Designing a minibinder for a sponge phosphatidylethanolamine-binding protein

The target is a phosphatidylethanolamine-binding protein from the sponge group Heteroscleromorpha; the sequence below may be one domain of it. The site poses a mixed chemical problem. Prolines and aromatic residues offer nonpolar surface, but lysines and an aspartate sit among them, and exposed backbone groups can form hydrogen bonds. A binder must cover the greasy parts without stranding the charged ones. The binder here is a 69-residue minibinder that meets the target through two helices, called helix 1 and helix 2.

Target sequence: MLKSVISTTPLMPLKYTRIYGRIKPKMASFADKFRDNGCVPDVVDTVPSAQAQVVYNGKEVECGAVFTPTQVQNPPQITWPAESGALYTLIMTDPDAPSRTDNKFAEWRHWLVYNIQGSDVSTGSTLCEYIGSGPPKGTGLHRYIFLVFKQPGSITPDEPRLGLSTKDRNNTKARDFVSKYNLTGPIAGNMYQAEWDDYVPKLYASLN

Starting binder sequence: QYVVLSEDDEEFFVKFFKKALKAMLKENGGKFTPELRKELYLDMKGVIKYYMGNVPDELLQKILEKVLQ

Modelled complex:
Amino acid sequence: MLKSVISTTPLMPLKYTRIYGRIKPKMASFADKFRDNGCVPDVVDTVPSAQAQVVYNGKEVECGAVFTPTQVQNPPQITWPAESGALYTLIMTDPDAPSRTDNKFAEWRHWLVYNIQGSDVSTGSTLCEYIGSGPPKGTGLHRYIFLVFKQPGSITPDEPRLGLSTKDRNNTKARDFVSKYNLTGPIAGNMYQAEWDDYVPKLYASLN
Amino acid sequence: QYVVLSEDDEEFFVKFFKKALKAMLKENGGKFTPELRKELYLDMKGVIKYYMGNVPDELLQKILEKVLQ
């Protein structure tokens, strides 16, 4: 009747745990990264209250990270801290149209979904279909900014729906949509940067 | 089917593509080849379509000539 049972004890030195656990620069630096990329004041008046989680094909966006147009062809998974029963508007915008130094056509509206229940974008109504990054060759990095706003209730935008075409995407302002529909926030946001890759000509050819 | 560019928009695109050409040349070892010229032309057509709409090839050639001045 003798079976030894080996007790397990914690074997990892606390020193490794303390060193590893002492630094959470990702969470501590979101507001700084968002601000350092000039998203305030270029697109919004305040830093988002939280970082939205944005994932392209299993790769999470760290604020300010560089992605390629190829990597962002299709809509990301995106979630944020949502209040129960609230409705949200998601806007994705590029203020660097046609470049960061020559932005005459800013902003370029990449995506807009409204009446989103909680954080489930699929429950929302799409005003502007998702178009991935199309930065012109030779213009360097453009900013692609996700902004989430709380709605005062259900909204019914009077703007025409934008499909996979370039019409009416330029010369927008996220601020104007926010003001017009009395949105609150941004309660969440994130951003990446991208420059031209060889997908961009395919994108331009695919749009009406 | 074609849009008309204002003089201000034409001038903007000339300045814009001069800057873009400078970056493209740097990437291409400073060499302005027939292949780079064709690439620039196609890029101009795509970009102007993206922001303004389709324009005649004659206008694209006019802008390109000014970019290369």

The structures and the binding outcomes are all computed, and no experiment stands behind them. Each mutant below is compared with the parent sequence, the best design up to that point. Numbering runs along each chain.

1. The first mutation is F12Q, in helix 1 of the binder. F12 lies against P98, D102, K104 and F105 of the target, a mostly nonpolar patch with charges at its edge. The modelled interaction gets weaker, so the parent sequence is kept. Q12 touches only K104, and the binder's K19 loses its salt bridge with the target's D102. A likely reason is that a polar side chain is a poor substitute for an aromatic ring beside proline and phenylalanine.

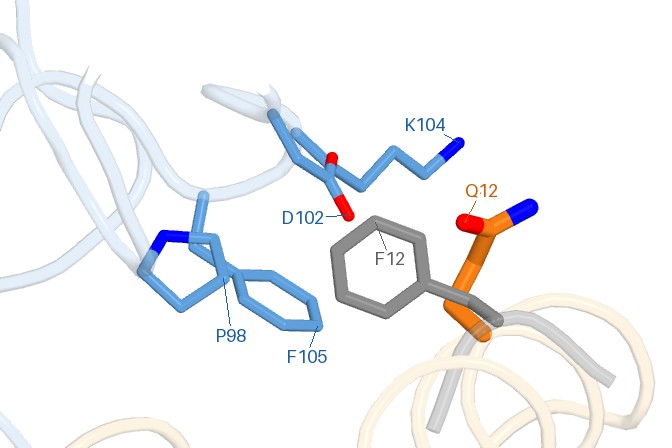
F12Q in close-up, with the old side chain gray, the new one orange, and target residues P98, D102, K104 and F105 blue. Here and below, any dashes link polar atoms that lie close in one sampled model; the text goes by what most predictions agree on, which may be fewer bonds.

2. D9F changes a residue near the start of helix 1. D9 forms a salt bridge with K104 of the target. The modelled interaction stays about the same, and the parent sequence does not change. F9 now rests against K104 and F105, while the neighboring binder residue D8 picks up a salt bridge with K104. Nonpolar contact and a substitute acid may together make up for the lost charge pair.

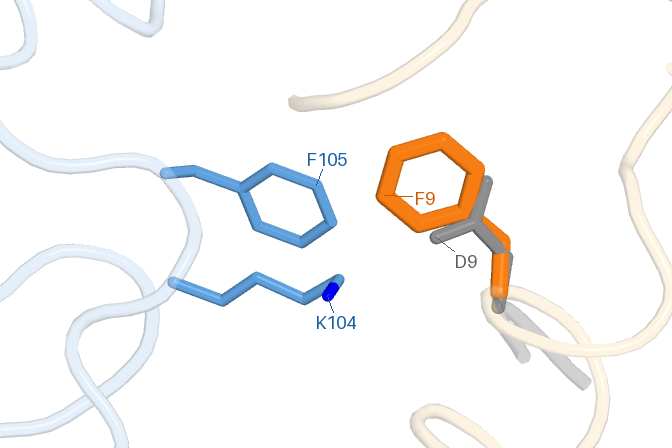
D9F in close-up, with target residues K104 and F105.

3. E39Q removes a charge from helix 2. E39 contacts K137 of the target and forms a salt bridge with it. The modelled interaction is essentially unchanged, and the parent sequence carries on. Q39 has no lasting contact with the target. The salt bridge probably contributes little here, as can happen when a charge pair is exposed to water.

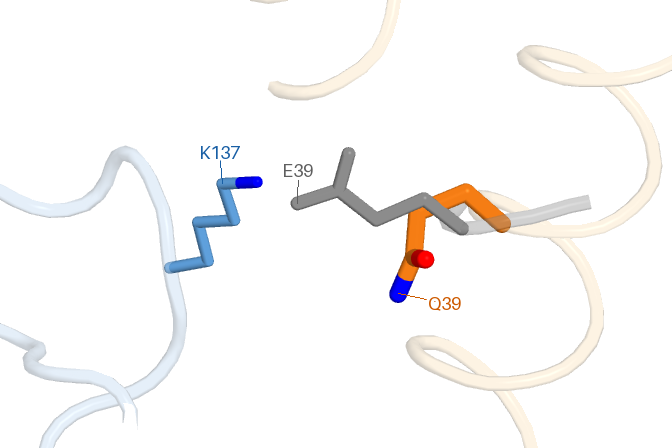
E39Q in close-up, with target residue K137.

4. F16Y adds a hydroxyl to an aromatic residue of helix 1. F16 sits against P98, P136 and T139 of the target. There is no clear change in the modelled interaction, and the mutation is not carried forward. Y16 keeps P98 and T139 but leaves P136. Elsewhere in the binder, K19 and E39 lose their salt bridges with D102 and K137, and V47 loses P136. Tyrosine still offers an aromatic ring, which may be why the change is tolerated.

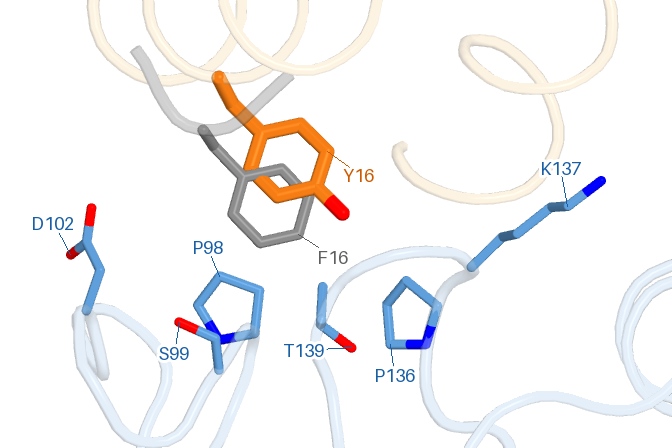
F16Y in close-up, with target residues P98, S99, D102, P136, K137 and T139.

5. V47F puts a large ring in place of a small side chain in helix 2. V47 touches P136 and Y204 of the target. The modelled interaction gets much weaker, and the parent sequence stands. F47 reaches P98 and P136 but loses Y204, while the binder's F16 loses both of those prolines and K19 loses its salt bridge with D102. The bulkier residue seems to take over surface that F16 was using.

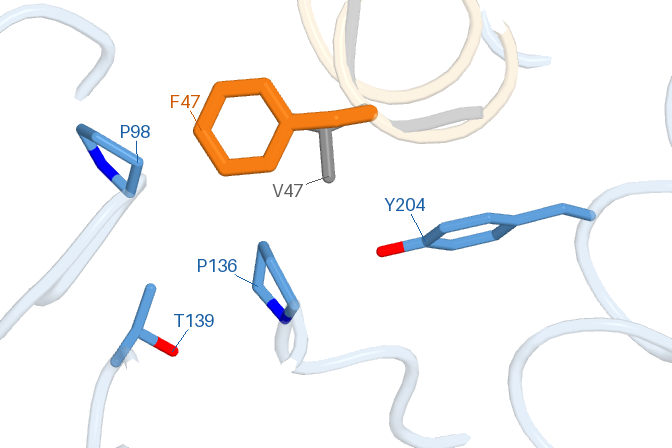
V47F in close-up, with target residues P98, P136, T139 and Y204.

6. E27R reverses a charge toward the end of helix 1. E27 comes only loosely near K137 of the target. The modelled interaction holds at about the same level, and the parent sequence remains in place. R27 brings a positive charge close to the positive K137, which might be expected to hurt. Since E27 had little contact to lose, the position may simply carry little weight.

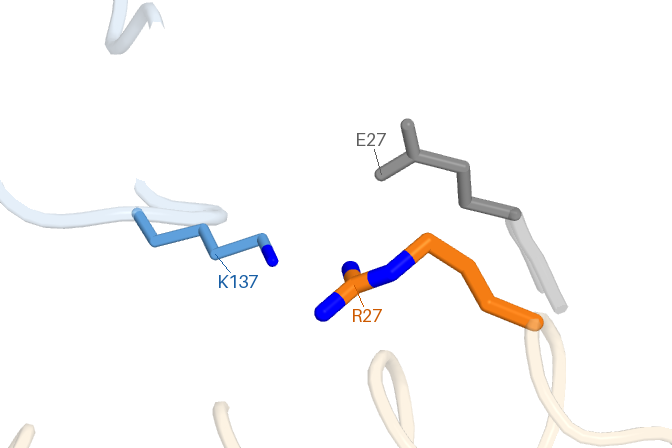
E27R in close-up, with target residue K137.

7. V47I returns to position 47 of helix 2 with a modest increase in size. V47 contacts P136 and Y204 of the target. The modelled interaction is about as strong as before, and the parent sequence is retained. I47 keeps both contacts, although F16 loses P136 and E39 loses its salt bridge with K137. One extra carbon, still nonpolar and not aromatic, appears to be accommodated where a full ring was not.

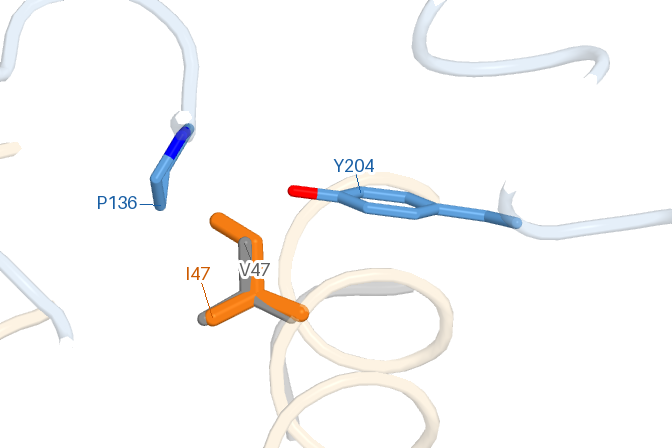
V47I in close-up, with target residues P136 and Y204.

8. This mutant combines D9Y, F16S and D43Q. In the parent sequence, D9 pairs with K104 of the target, F16 covers P98, P136 and T139, and D43, in helix 2, lies at the margin of K137. The modelled interaction gets weaker, and none of the three mutations is kept. Y9 contacts K104 and F105, and the side chain of Q43 hydrogen-bonds to the backbone of K137. The binder's E27 also gains a salt bridge with K137, but K19 loses its own with D102. S16 has no lasting contact. Losing that nonpolar surface is a plausible cause, though the combination cannot prove it.

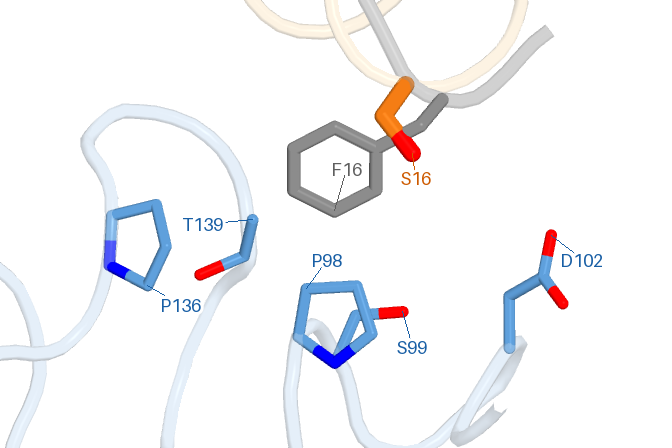
The F16S mutation in close-up, with target residues P98, S99, D102, P136 and T139.

9. D9G strips position 9 of its side chain. D9 makes a salt bridge with K104 of the target. The modelled interaction barely differs, and the parent sequence is still the one to build on. G9 has no steady contact with the target, and K19 also loses its salt bridge with D102. It seems that the charge pair at position 9 is not essential, which agrees with the result for D9F.

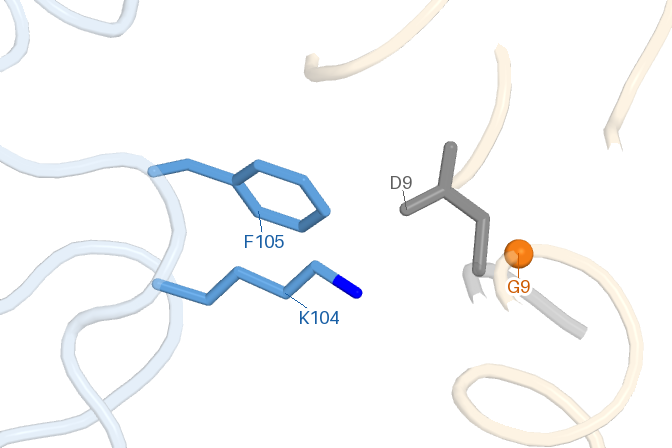
D9G in close-up, with target residues K104 and F105.

10. V3I, D9K and Y50F are made together. V3, in a loop, has no steady contact; D9 pairs with K104; and Y50, in helix 2, nestles among W108, T166, Y204 and L207 of the target. The modelled interaction is roughly unchanged, and the parent sequence is not replaced. I3 still touches nothing. K9 lies along K104 and F105, while D8 forms a salt bridge with K104. F50 keeps all four contacts and adds a hydrogen bond from its backbone to W108, but the backbone of Y51 loses one to N170. The set as a whole is tolerated, perhaps because the aromatic ring at position 50 is preserved.

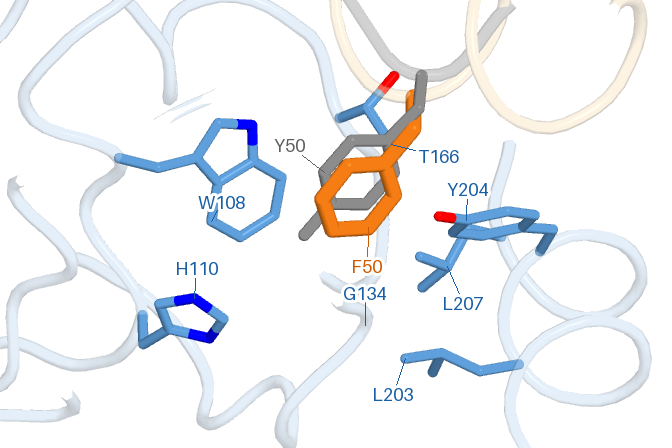
The Y50F mutation in close-up, with target residues W108, H110, G134, T166, L203, Y204 and L207.

11. F16D places a negative charge at position 16 of helix 1. F16 covers P98, P136 and T139 of the target. The modelled interaction gets much weaker, and the mutation is dropped. D16 has only a marginal contact with P98. A small, charged side chain is a poor match for a surface lined with prolines, which probably explains the loss.

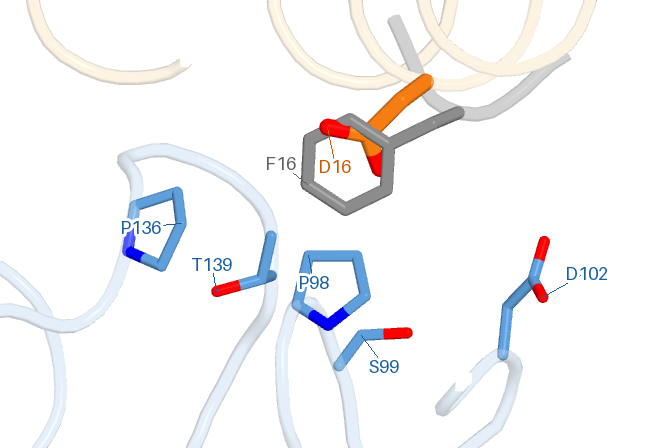
F16D in close-up, with target residues P98, S99, D102, P136 and T139.

12. F12I keeps position 12 nonpolar but removes its ring. F12 touches P98, D102, K104 and F105 of the target. The modelled interaction gets weaker, and the parent sequence stays in use. I12 holds on to K104 and F105 but loses P98 and D102, and the salt bridges from D9 to K104 and from K19 to D102 both vanish. Greasiness alone seems insufficient here; the broad aromatic ring appears to matter.

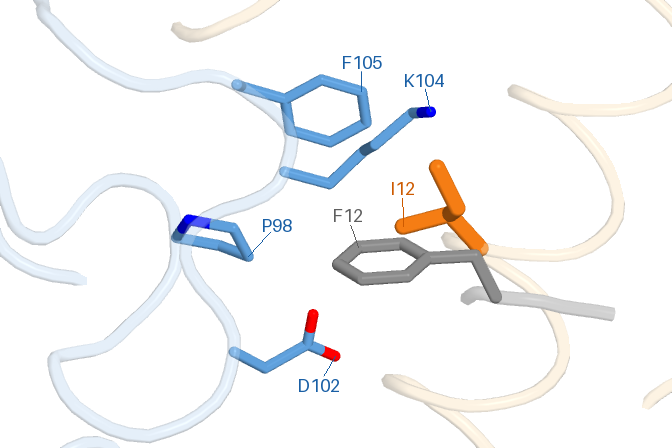
F12I in close-up, with target residues P98, D102, K104 and F105.

13. M52A shortens a side chain in helix 2. M52 rests against F105 of the target. The modelled interaction gets stronger, and this mutant becomes the new parent sequence. A52 still touches F105, and D9 now reaches F105 as well, although the side chain of K49 loses a hydrogen bond to the backbone of Y204. A smaller residue may leave more room around F105, but the contacts give only modest support for that.

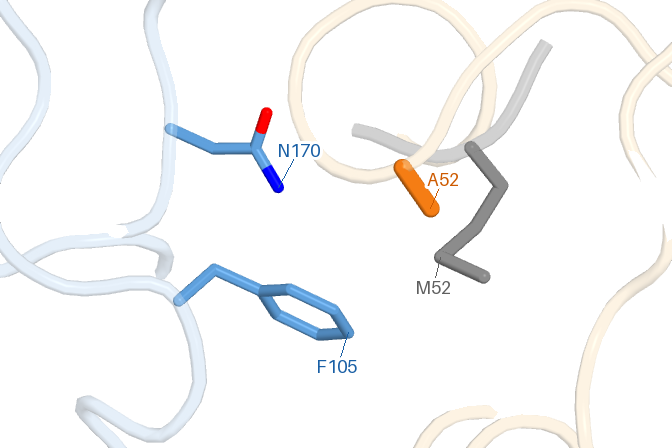
M52A in close-up, with target residues F105 and N170.

14. F12T is tested in the new parent sequence, where F12 again contacts P98, D102, K104 and F105 of the target. The modelled interaction gets weaker, and the parent sequence keeps its phenylalanine. T12 reaches only K104 and F105. The side chain of K49 regains its hydrogen bond to the backbone of Y204, but K19 loses its salt bridge with D102, Y50 loses T166, and A52 loses F105. Threonine is probably too small and too polar to replace the ring.

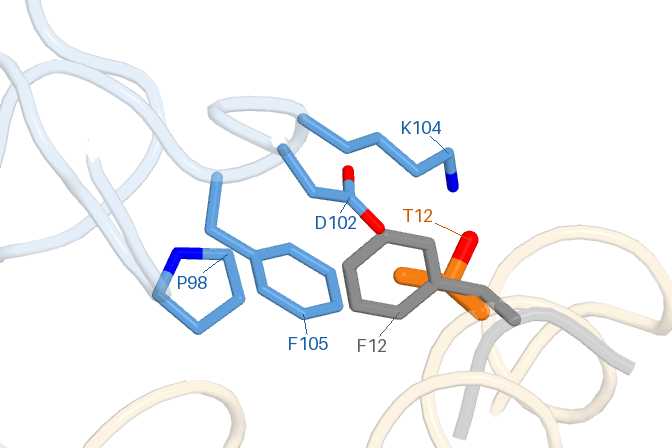
F12T in close-up, with target residues P98, D102, K104 and F105.

15. K19E, E39N and V47M arrive together. In the parent sequence, K19 pairs with D102 of the target, E39 pairs with K137, and V47 touches P136. The modelled interaction gets much weaker, and all three mutations are left behind. E19 and N39 have no steady contacts. M47 touches P98 and P136, while F16 loses P98; E27 gains a salt bridge with K137. Swapping a positive charge for a negative one near D102 is a likely liability, but the three effects cannot be separated.

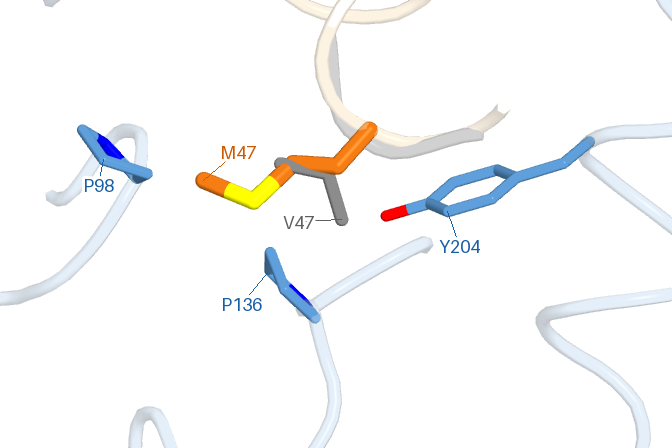
The V47M mutation in close-up, with target residues P98, P136 and Y204.

16. E39M, D43E and Y50F are all in helix 2. In the parent sequence, E39 has a salt bridge with K137 of the target, D43 lies just within reach of K137, and Y50 contacts W108, T166, Y204 and L207, with a backbone hydrogen bond to W108. The modelled interaction gets stronger, and all three mutations enter the parent sequence. M39 has no steady contact, while the side chain of E43 hydrogen-bonds to the backbone of K137. F50 keeps its earlier contacts and adds I131 and L203. The side chain of Y51 gains a hydrogen bond to the backbone of G134 but gives up F105. Greater nonpolar contact at position 50 may help, though the credit belongs to the set.

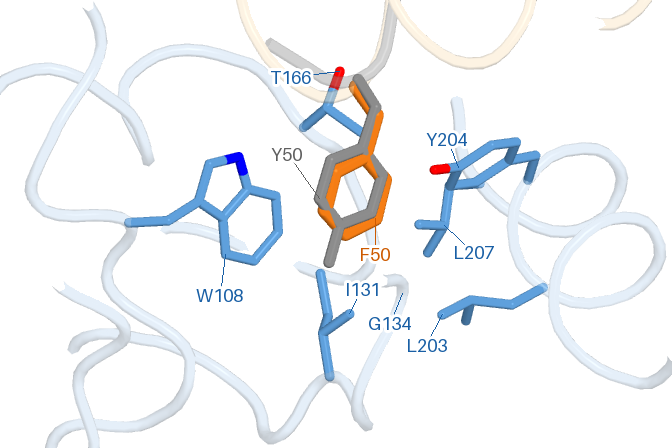
The Y50F mutation in close-up, with target residues W108, I131, G134, T166, L203, Y204 and L207.

17. A20R puts a long, positive side chain into helix 1, where A20 has no steady contact with the target. The modelled interaction gets stronger, and the mutation is carried forward. R20 lies against K137, despite their like charges. Meanwhile F16 loses P136, V47 loses Y204, and E43 loses its hydrogen bond to the backbone of K137. These contacts do not explain the gain; the added reach of arginine is at most a partial answer.

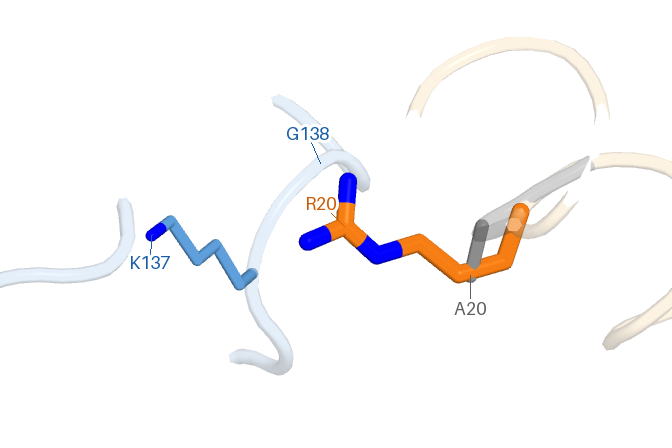
A20R in close-up, with target residues K137 and G138.

The best design overall is this last mutant, which carries A20R, E39M, D43E, Y50F and M52A. Its modelled interaction is much stronger than that of the starting binder, and the model is confident in the predicted interface.

Final binder sequence: QYVVLSEDDEEFFVKFFKKRLKAMLKENGGKFTPELRKMLYLEMKGVIKFYAGNVPDELLQKILEKVLQ

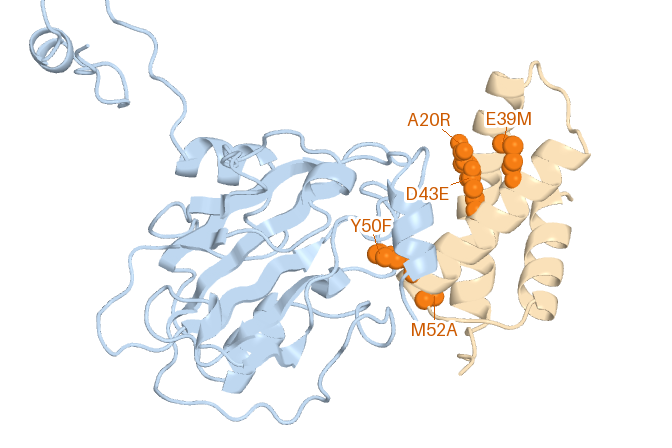
The whole final complex, with the target pale blue, the binder pale orange, and the side chains that differ from the start shown as orange spheres.

What does this target want from a binder? The predictions favor an aromatic core on helix 1. Position 12 calls for phenylalanine beside P98, D102, K104 and F105 of the target: glutamine, isoleucine and threonine all weaken the modelled interaction. Position 16 also favors an aromatic ring near P98 and T139. Tyrosine is tolerated there, aspartate is strongly disfavored, and serine appears only in a weaker combination.

On helix 2, position 47 favors a compact, nonpolar side chain against P136. Valine and isoleucine serve equally well, phenylalanine is much worse, and methionine remains uncertain because it was tested only alongside other mutations. Position 50 suits an aromatic ring among W108, T166, Y204 and L207; phenylalanine is in the final design, but its separate effect is unknown. Alanine is favored over methionine at position 52, next to F105.

Charge needs more careful reading. The salt bridge from D9 to K104 looks dispensable, as does the one from E39 to K137. K19 pairs with D102 in the final design, yet that contact also disappears in mutants that hold steady, so its weight is unclear. Arginine at position 20 is favored beside K137, for reasons the contacts leave open. The binder's F13, K49 and Y51 also contact the target in the final design, but they were never mutated, so their importance is untested.

For a next design, the predictions favor keeping the rings at positions 12 and 16, avoiding a bulky ring at 47, and not counting on a salt bridge merely because the model shows one.